The starting design is a nanobody directed at a YbaB/EbfC family nucleoid-associated protein from a Bacillota bacterium. Each chain is numbered sequentially, without an antibody numbering scheme.

Target: MDNFMERLRSELELIQTGLKEKTVEATAADGLVKVTANGHQELTAVFLDPLALYPKNQAPLEEAVLEAVNEAIHLSRQLLREEISRLAGGINQAEFPDFF

Starting nanobody: QVQLVESGGGLVQAGGSLRLSCAASGNTDSINITGWYRQTPGSQRELVATIMSDGGKSAGNTNYVDSVKGRFTISGDNAKNTVYLQMSSLKPEDTAVYYCNLLVIDVSRVEPGMYWGQGTQVTVSS

A model of the two together, with the target as the first chain:
């Protein structure tokens, strides 16, 4: 099993590196709020349209930011799920012929 | 660390059914791949089925080896941290020791966690 674990570790390193280069974007408040995350569930950008930056908008803006942040994190975790799903398929296929 | 306990093996006549259980200790926010493998004397372990889970929630991504498709079903019970292998239409060639395997994948770590159970015997008589 040492060969299996080495191959698995190598594949996970490639996934981790690739996910850092991928981005997802979530929006709220009809695009007045946009949040970007990478595939490591790290936020990399926040955009607030100046039309939302009035004191009377504080509460709805806070809600929109919370919504967009949570969605960006969700989308980021979906990128990881997709990569691990491919890895799981490879375990069942000839890509790892010496698993057993 | 994680411990796996298999149960549900035994002796059954051909055409019969058994349900294997793999209970995992611990709670994880990681993506996991749980697999059932089987081994006969003198052979290497072979994959039977896999199921993916995310933070202990139900998995949707299942895979089977061709020889068990339509006869075996892998499923999870998130509340019990348990994965099942429902085996139906059993054949003598399904006789083996069945092992549960868990791969714990965390994007923050390079080394996956890999755990094996001690195995449960399934014997299918003619």

The nanobody lies across two helical stretches of the target. Its CDR1 and CDR2 loops meet the stretch from Arg77 to Asn92, while CDR3 reaches across to Leu8, Leu12 and Gln16. Framework residues touch the target's Asn92 and terminal Phe100. All structures and outcomes here are predictions from a model, untested by experiment.

The first mutant changes the binder's methionine 52 to leucine, in CDR2, where methionine rests on the target's Ile84 and Ser85. Predicted binding is about the same. Leucine keeps those contacts and adds the target's Arg81, though the binder's Asp29 loses a backbone hydrogen bond. One medium-sized hydrophobic side chain apparently substitutes for another. The starting design stays.

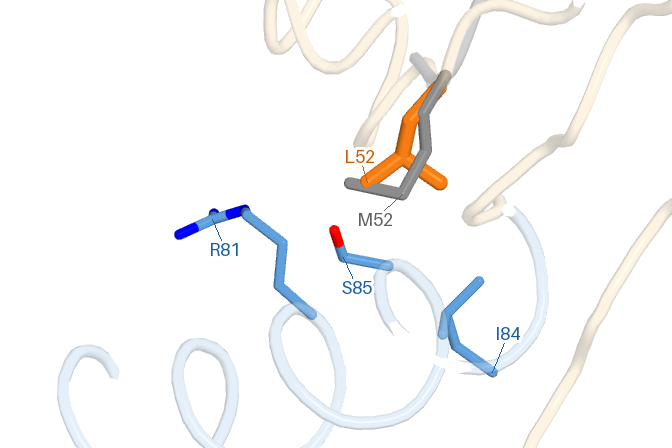
Methionine 52 to leucine beside the target's Arg81, Ile84 and Ser85, with the old side chain gray, the new one orange and target residues blue. In every panel, a dashed line is a polar contact in that particular model; a bond that most other predictions lack is treated as absent in the text.

Next, methionine 52 to glutamine is paired with valine 110 to proline, in CDR3, where valine touches the target's Glu13. The pair makes no real predicted difference and is dropped. Gln52 hydrogen-bonds to the target's Ser85, and the Pro110 backbone to its Gln16, but salt bridges to its Arg9 and Arg77 disappear. These changes may cancel.

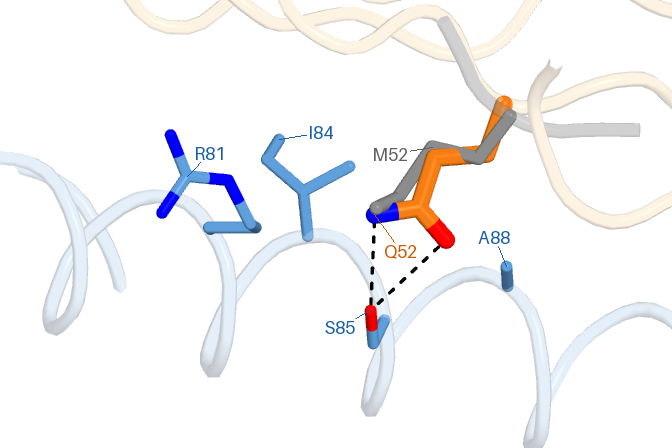
Methionine 52 to glutamine near the target's Arg81, Ile84, Ser85 and Ala88.

Serine 58 to proline alters a CDR2 residue with no steady target contact. The prediction hardly moves, so the starting design remains. Proline makes no steady contact either, and the loop seems to tolerate its rigidity.

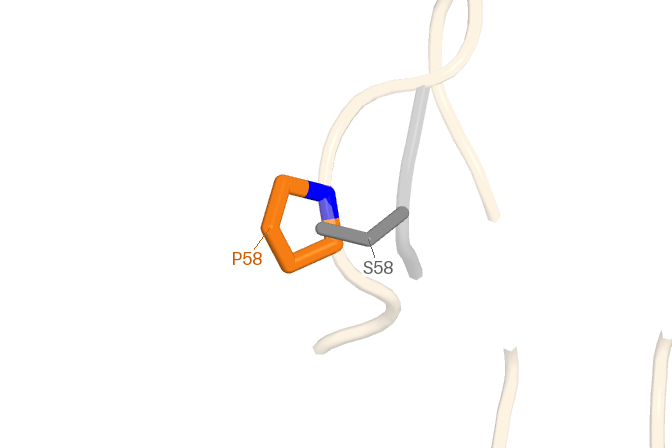
Serine 58 to proline, with no target residue close enough to draw.

Threonine 50 to isoleucine comes with arginine 109 to tyrosine. The threonine, in CDR2, hydrogen-bonds to the target's Asn92, while the CDR3 arginine only grazes its Gln16. This mutant is predicted to bind about as well and is set aside. The pose shifts: Ile50 settles against the target's Phe4, Met5 and Phe96, and the Tyr109 backbone bonds to Gln16. Some CDR1 contacts vanish, suggesting an even trade.

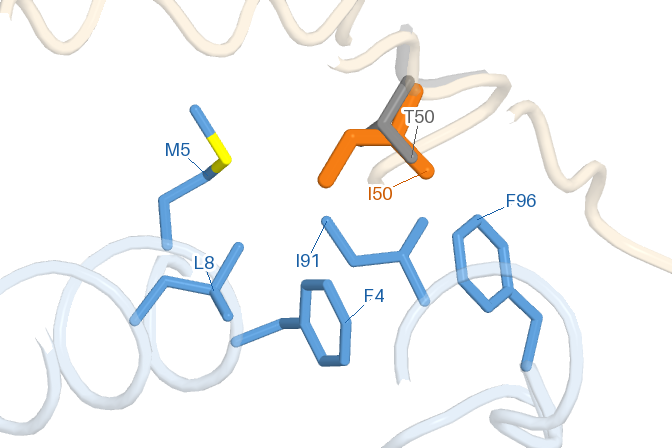
Threonine 50 to isoleucine near the target's Phe4, Met5 and Phe96, with the old binder laid onto the new pose.

In CDR1, the substitution isoleucine 33 to glutamate replaces a side chain lying against the target's Ile84 and Ala88. The result is a large predicted loss, and it is rejected. The model finds no reliable pose, but burying a charge against a nonpolar patch is probably costly.

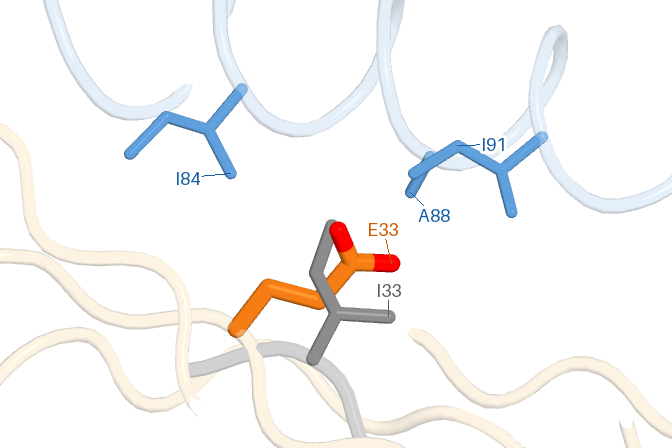
Isoleucine 33 to glutamate near the target's Ile84, Ala88 and Ile91.

Another mutant combines isoleucine 33 to methionine, methionine 52 to proline and aspartate 54 to serine. The old residues at 33 and 52 flank the target's Ile84, and the CDR2 aspartate forms salt bridges with its Arg77 and Arg81. This is a poorer predicted binder and is discarded. No trustworthy pose emerges. Altered packing, a constrained backbone and the missing charge could each contribute.

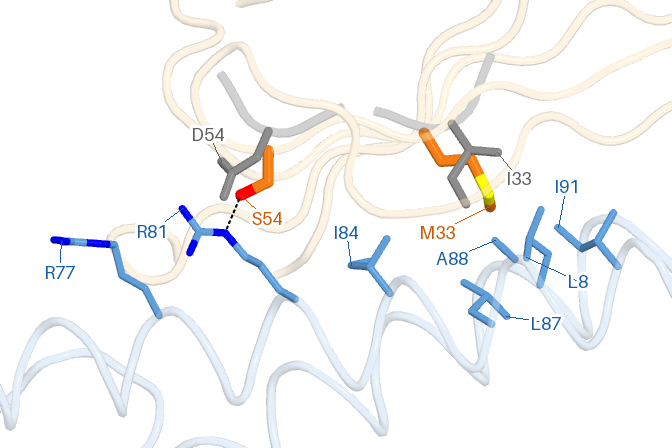
Isoleucine 33 to methionine and aspartate 54 to serine near the target's Arg77, Arg81, Ile84 and Ala88.

Methionine 52 to leucine and serine 58 to proline now return with serine 108 to alanine, in CDR3. The methionine touches the target's Ile84 and Ser85, and neither serine has a steady partner. Together they give a predicted gain and become the best design so far. In a shifted pose, Leu52 adds the target's Arg81, and the backbones of Ala108 and Val110 bond to its Gln16 and Arg9, respectively. The first two substitutions were neutral separately, but alanine was not tried alone, so it may act by itself or in combination.

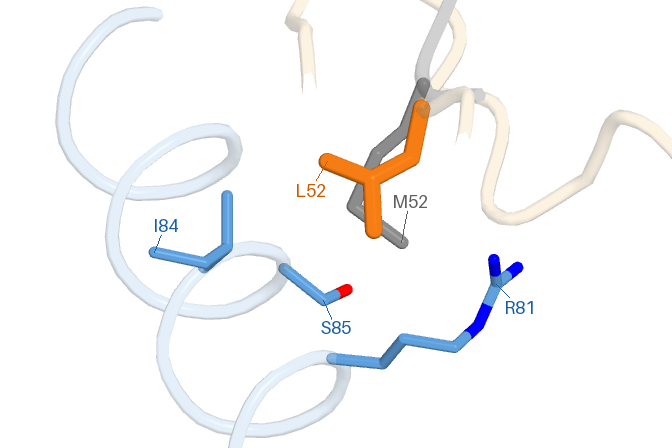
Methionine 52 to leucine against the target's Arg81, Ile84 and Ser85.

On this background, isoleucine 33 to proline revisits the residue that started out against the target's Ile84 and Ala88. Predicted binding falls sharply, and the isoleucine stays. Again no pose is convincing. Proline offers less reach and may distort the loop; with the glutamate result, this suggests that the position needs a well-fitting hydrophobic side chain.

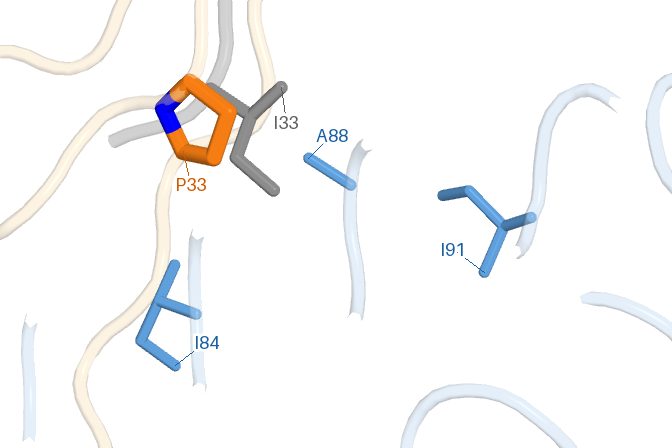
Isoleucine 33 to proline near the target's Ile84, Ala88 and Ile91.

Aspartate 54 to isoleucine accompanies isoleucine 105 to valine. The aspartate pairs with the target's Arg77 and Arg81, while the CDR3 isoleucine spans its Leu12 and Ile84. The outcome is a predicted loss, so neither is kept. In a different pose, Ile54 merely brushes the target's Ser85, and Val105 touches its Leu12 and Leu80. Either the lost charge pairing or the shorter hydrophobic side chain could be responsible.

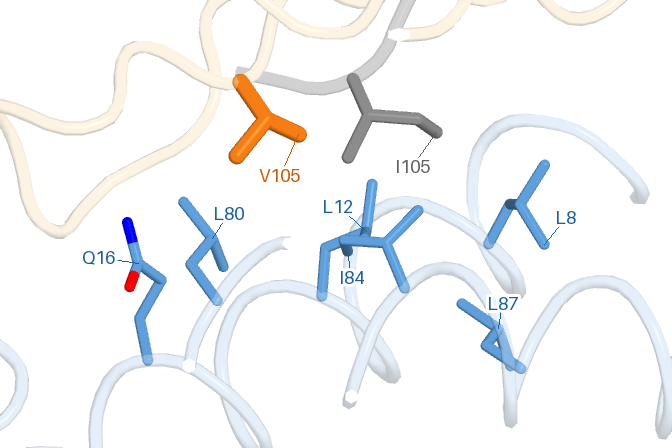
Isoleucine 105 to valine among the target's Leu12, Leu80 and Ile84.

Serine 30 to phenylalanine and proline 58 to leucine follow. The CDR1 serine skims the target's Arg77, and the proline has no steady contact. The prediction is essentially level, and both are dropped. Neither new side chain engages the target any further, so the added hydrophobic surface probably goes unused.

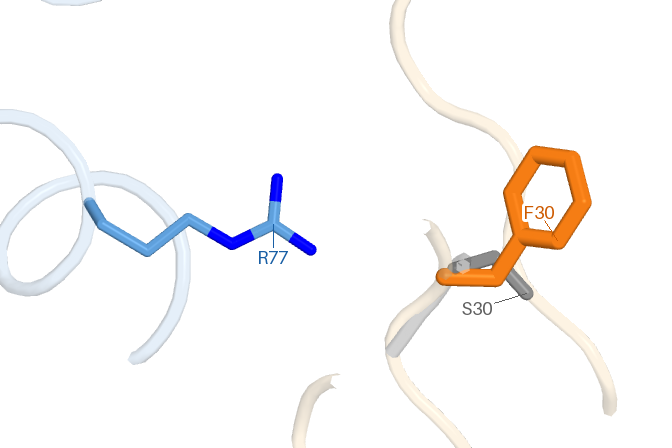
Serine 30 to phenylalanine near the target's Arg77.

Valine 110 to arginine changes a residue now touching the target's Arg9, Leu12, Glu13 and Gln16. There is neither a predicted gain nor a loss, and valine stays. Arginine keeps Glu13 and Gln16 but forms no salt bridge with the glutamate. Its neighbor Glu111 regains one with the target's Arg9, perhaps offsetting the lost packing.

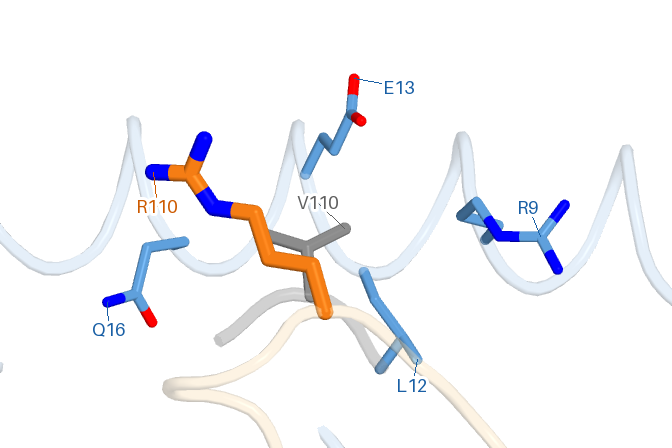
Valine 110 to arginine beside the target's Arg9, Leu12, Glu13 and Gln16.

Further along CDR3, proline 112 to leucine replaces a ring resting on the target's Met5, Leu8 and Leu12. The mutant is a better predicted binder and becomes the best design so far. Leucine keeps these partners and also reaches the target's Arg9. It likely covers this hydrophobic helix face more fully, and may relax the loop.

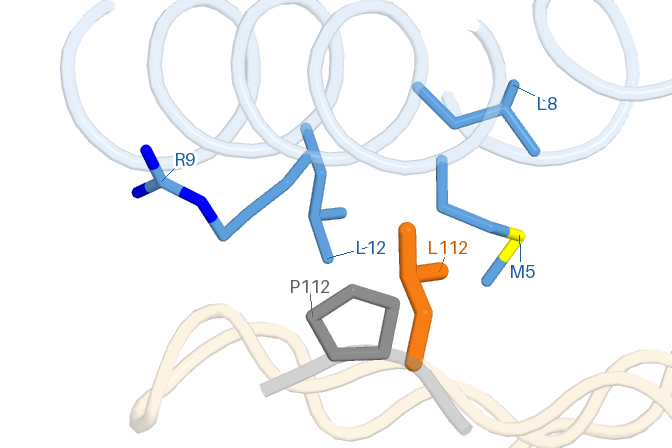
Proline 112 to leucine against the target's Met5, Leu8, Arg9 and Leu12.

Glycine 56 to tyrosine and lysine 57 to glutamate alter CDR2 residues without steady target contacts. A predicted gain follows, and both are carried forward. Tyr56 lies against the target's Arg77, and Glu57 hydrogen-bonds to its His74. The binder's Asp54 loses its bridge to Arg77, but Asn61 and the Pro58 backbone gain hydrogen bonds to the target's Arg81. An aromatic ring stacks well on arginine, and an acid suits this basic patch, although their contributions cannot be separated.

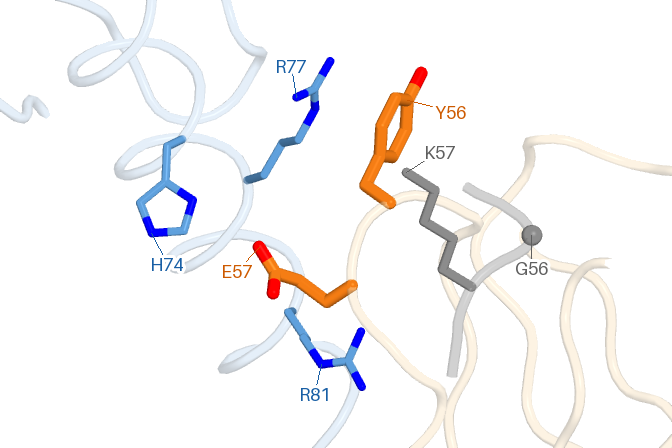
Glycine 56 to tyrosine and lysine 57 to glutamate near the target's His74, Arg77 and Arg81, with the old binder laid onto the new pose.

A CDR3 mutant combines valine 107 to tyrosine, alanine 108 to aspartate and leucine 112 to phenylalanine. The valine touches the target's Leu12, Gln16, Leu80 and Ile84, the alanine backbone bonds to Gln16, and the leucine covers the helix from Met5 to Leu12. This poorer predicted binder is not kept. Tyr107 gains hydrogen bonds to the target's His40 and Gln16 but leaves Ile84, Asp108 loses the backbone bond, and Phe112 leaves Met5. The rings may fit less snugly, though no substitution can be singled out.

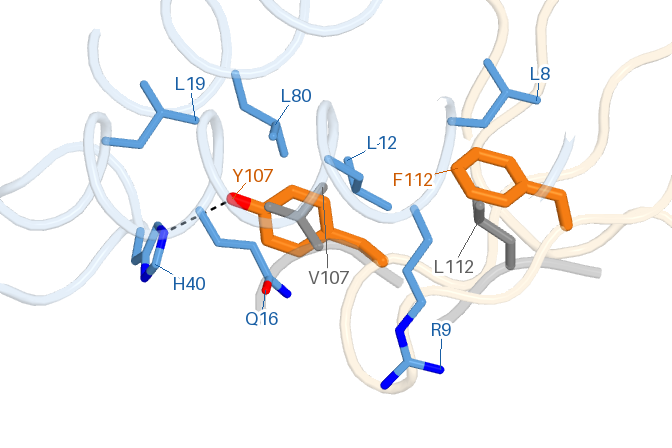
Valine 107 to tyrosine and leucine 112 to phenylalanine near the target's Leu8, Leu12, Gln16, His40 and Leu80.

Leucine 52 to tyrosine replaces a residue that touches the target's Arg81, Ile84 and Ser85 and bonds to Arg81 through its backbone. It brings a predicted loss, so leucine stays. Tyrosine loses Ser85, and the hydrogen bonds to Arg81 from binder positions 52, 58 and 61 disappear. The ring is probably too bulky for a site that accepted slimmer side chains.

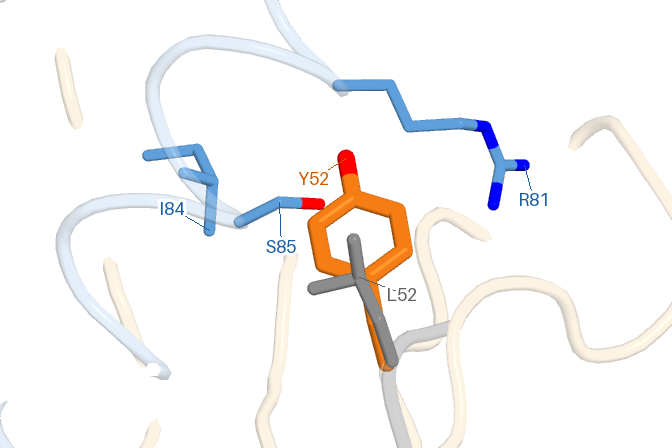
Leucine 52 to tyrosine beside the target's Arg81, Ile84 and Ser85.

Isoleucine 31 to methionine, in CDR1, joins tyrosine 56 to glutamate and alanine 108 to leucine. The old residues contact the target's Arg81 and Ile84, its Arg77, and its Gln16, respectively. The mutant is a poorer predicted binder and is rejected. Met31 trades Arg81 for Leu80, Glu56 scarcely reaches Arg77, and Leu108 adds the target's His40. The binder's Pro58 and Asn61 again lose their bonds to Arg81, so a loosened hold on the arginines is a plausible cause.

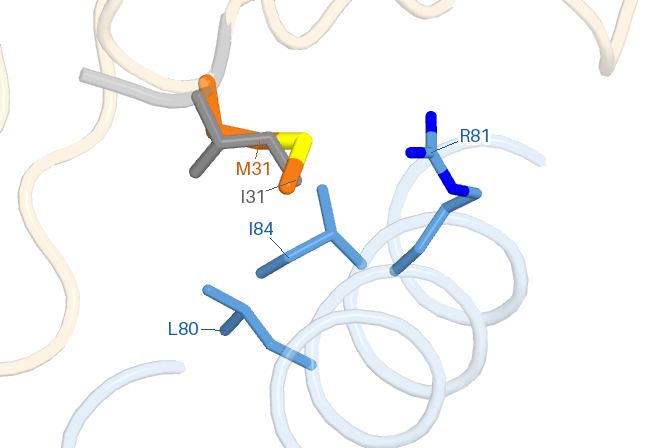
Isoleucine 31 to methionine near the target's Leu80, Arg81 and Ile84.

The best design overall carries Leu52, Tyr56, Glu57, Pro58, Ala108 and Leu112. It is a far better predicted binder than the start, with moderate confidence in the modelled interface.

Final nanobody: QVQLVESGGGLVQAGGSLRLSCAASGNTDSINITGWYRQTPGSQRELVATILSDGYEPAGNTNYVDSVKGRFTISGDNAKNTVYLQMSSLKPEDTAVYYCNLLVIDVARVELGMYWGQGTQVTVSS

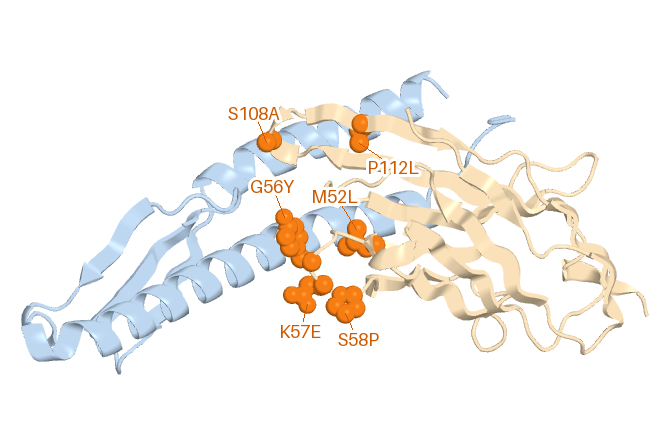
The final complex, with the target pale blue, the binder pale orange and side chains that differ from the start as orange spheres.

For this target, the predictions favor medium-sized aliphatic side chains on both helical stretches. The binder's Ile31, Ile33, Leu52, Ile105 and Val107 surround the target's Ile84, while Leu112 covers its Met5, Leu8 and Leu12. At the target's basic patch of His74, Arg77 and Arg81, they favor acids at binder positions 54 and 57, an aromatic ring at 56 and intact hydrogen bonds to Arg81. Binder positions 30, 58 and 110 appear tolerant. The clearest things to avoid are glutamate or proline at 33 and a bulky ring at 52. Removing the acid at 54, shortening 105 or putting rings at 107 and 112 also looks unfavorable, though that evidence comes only from combined substitutions.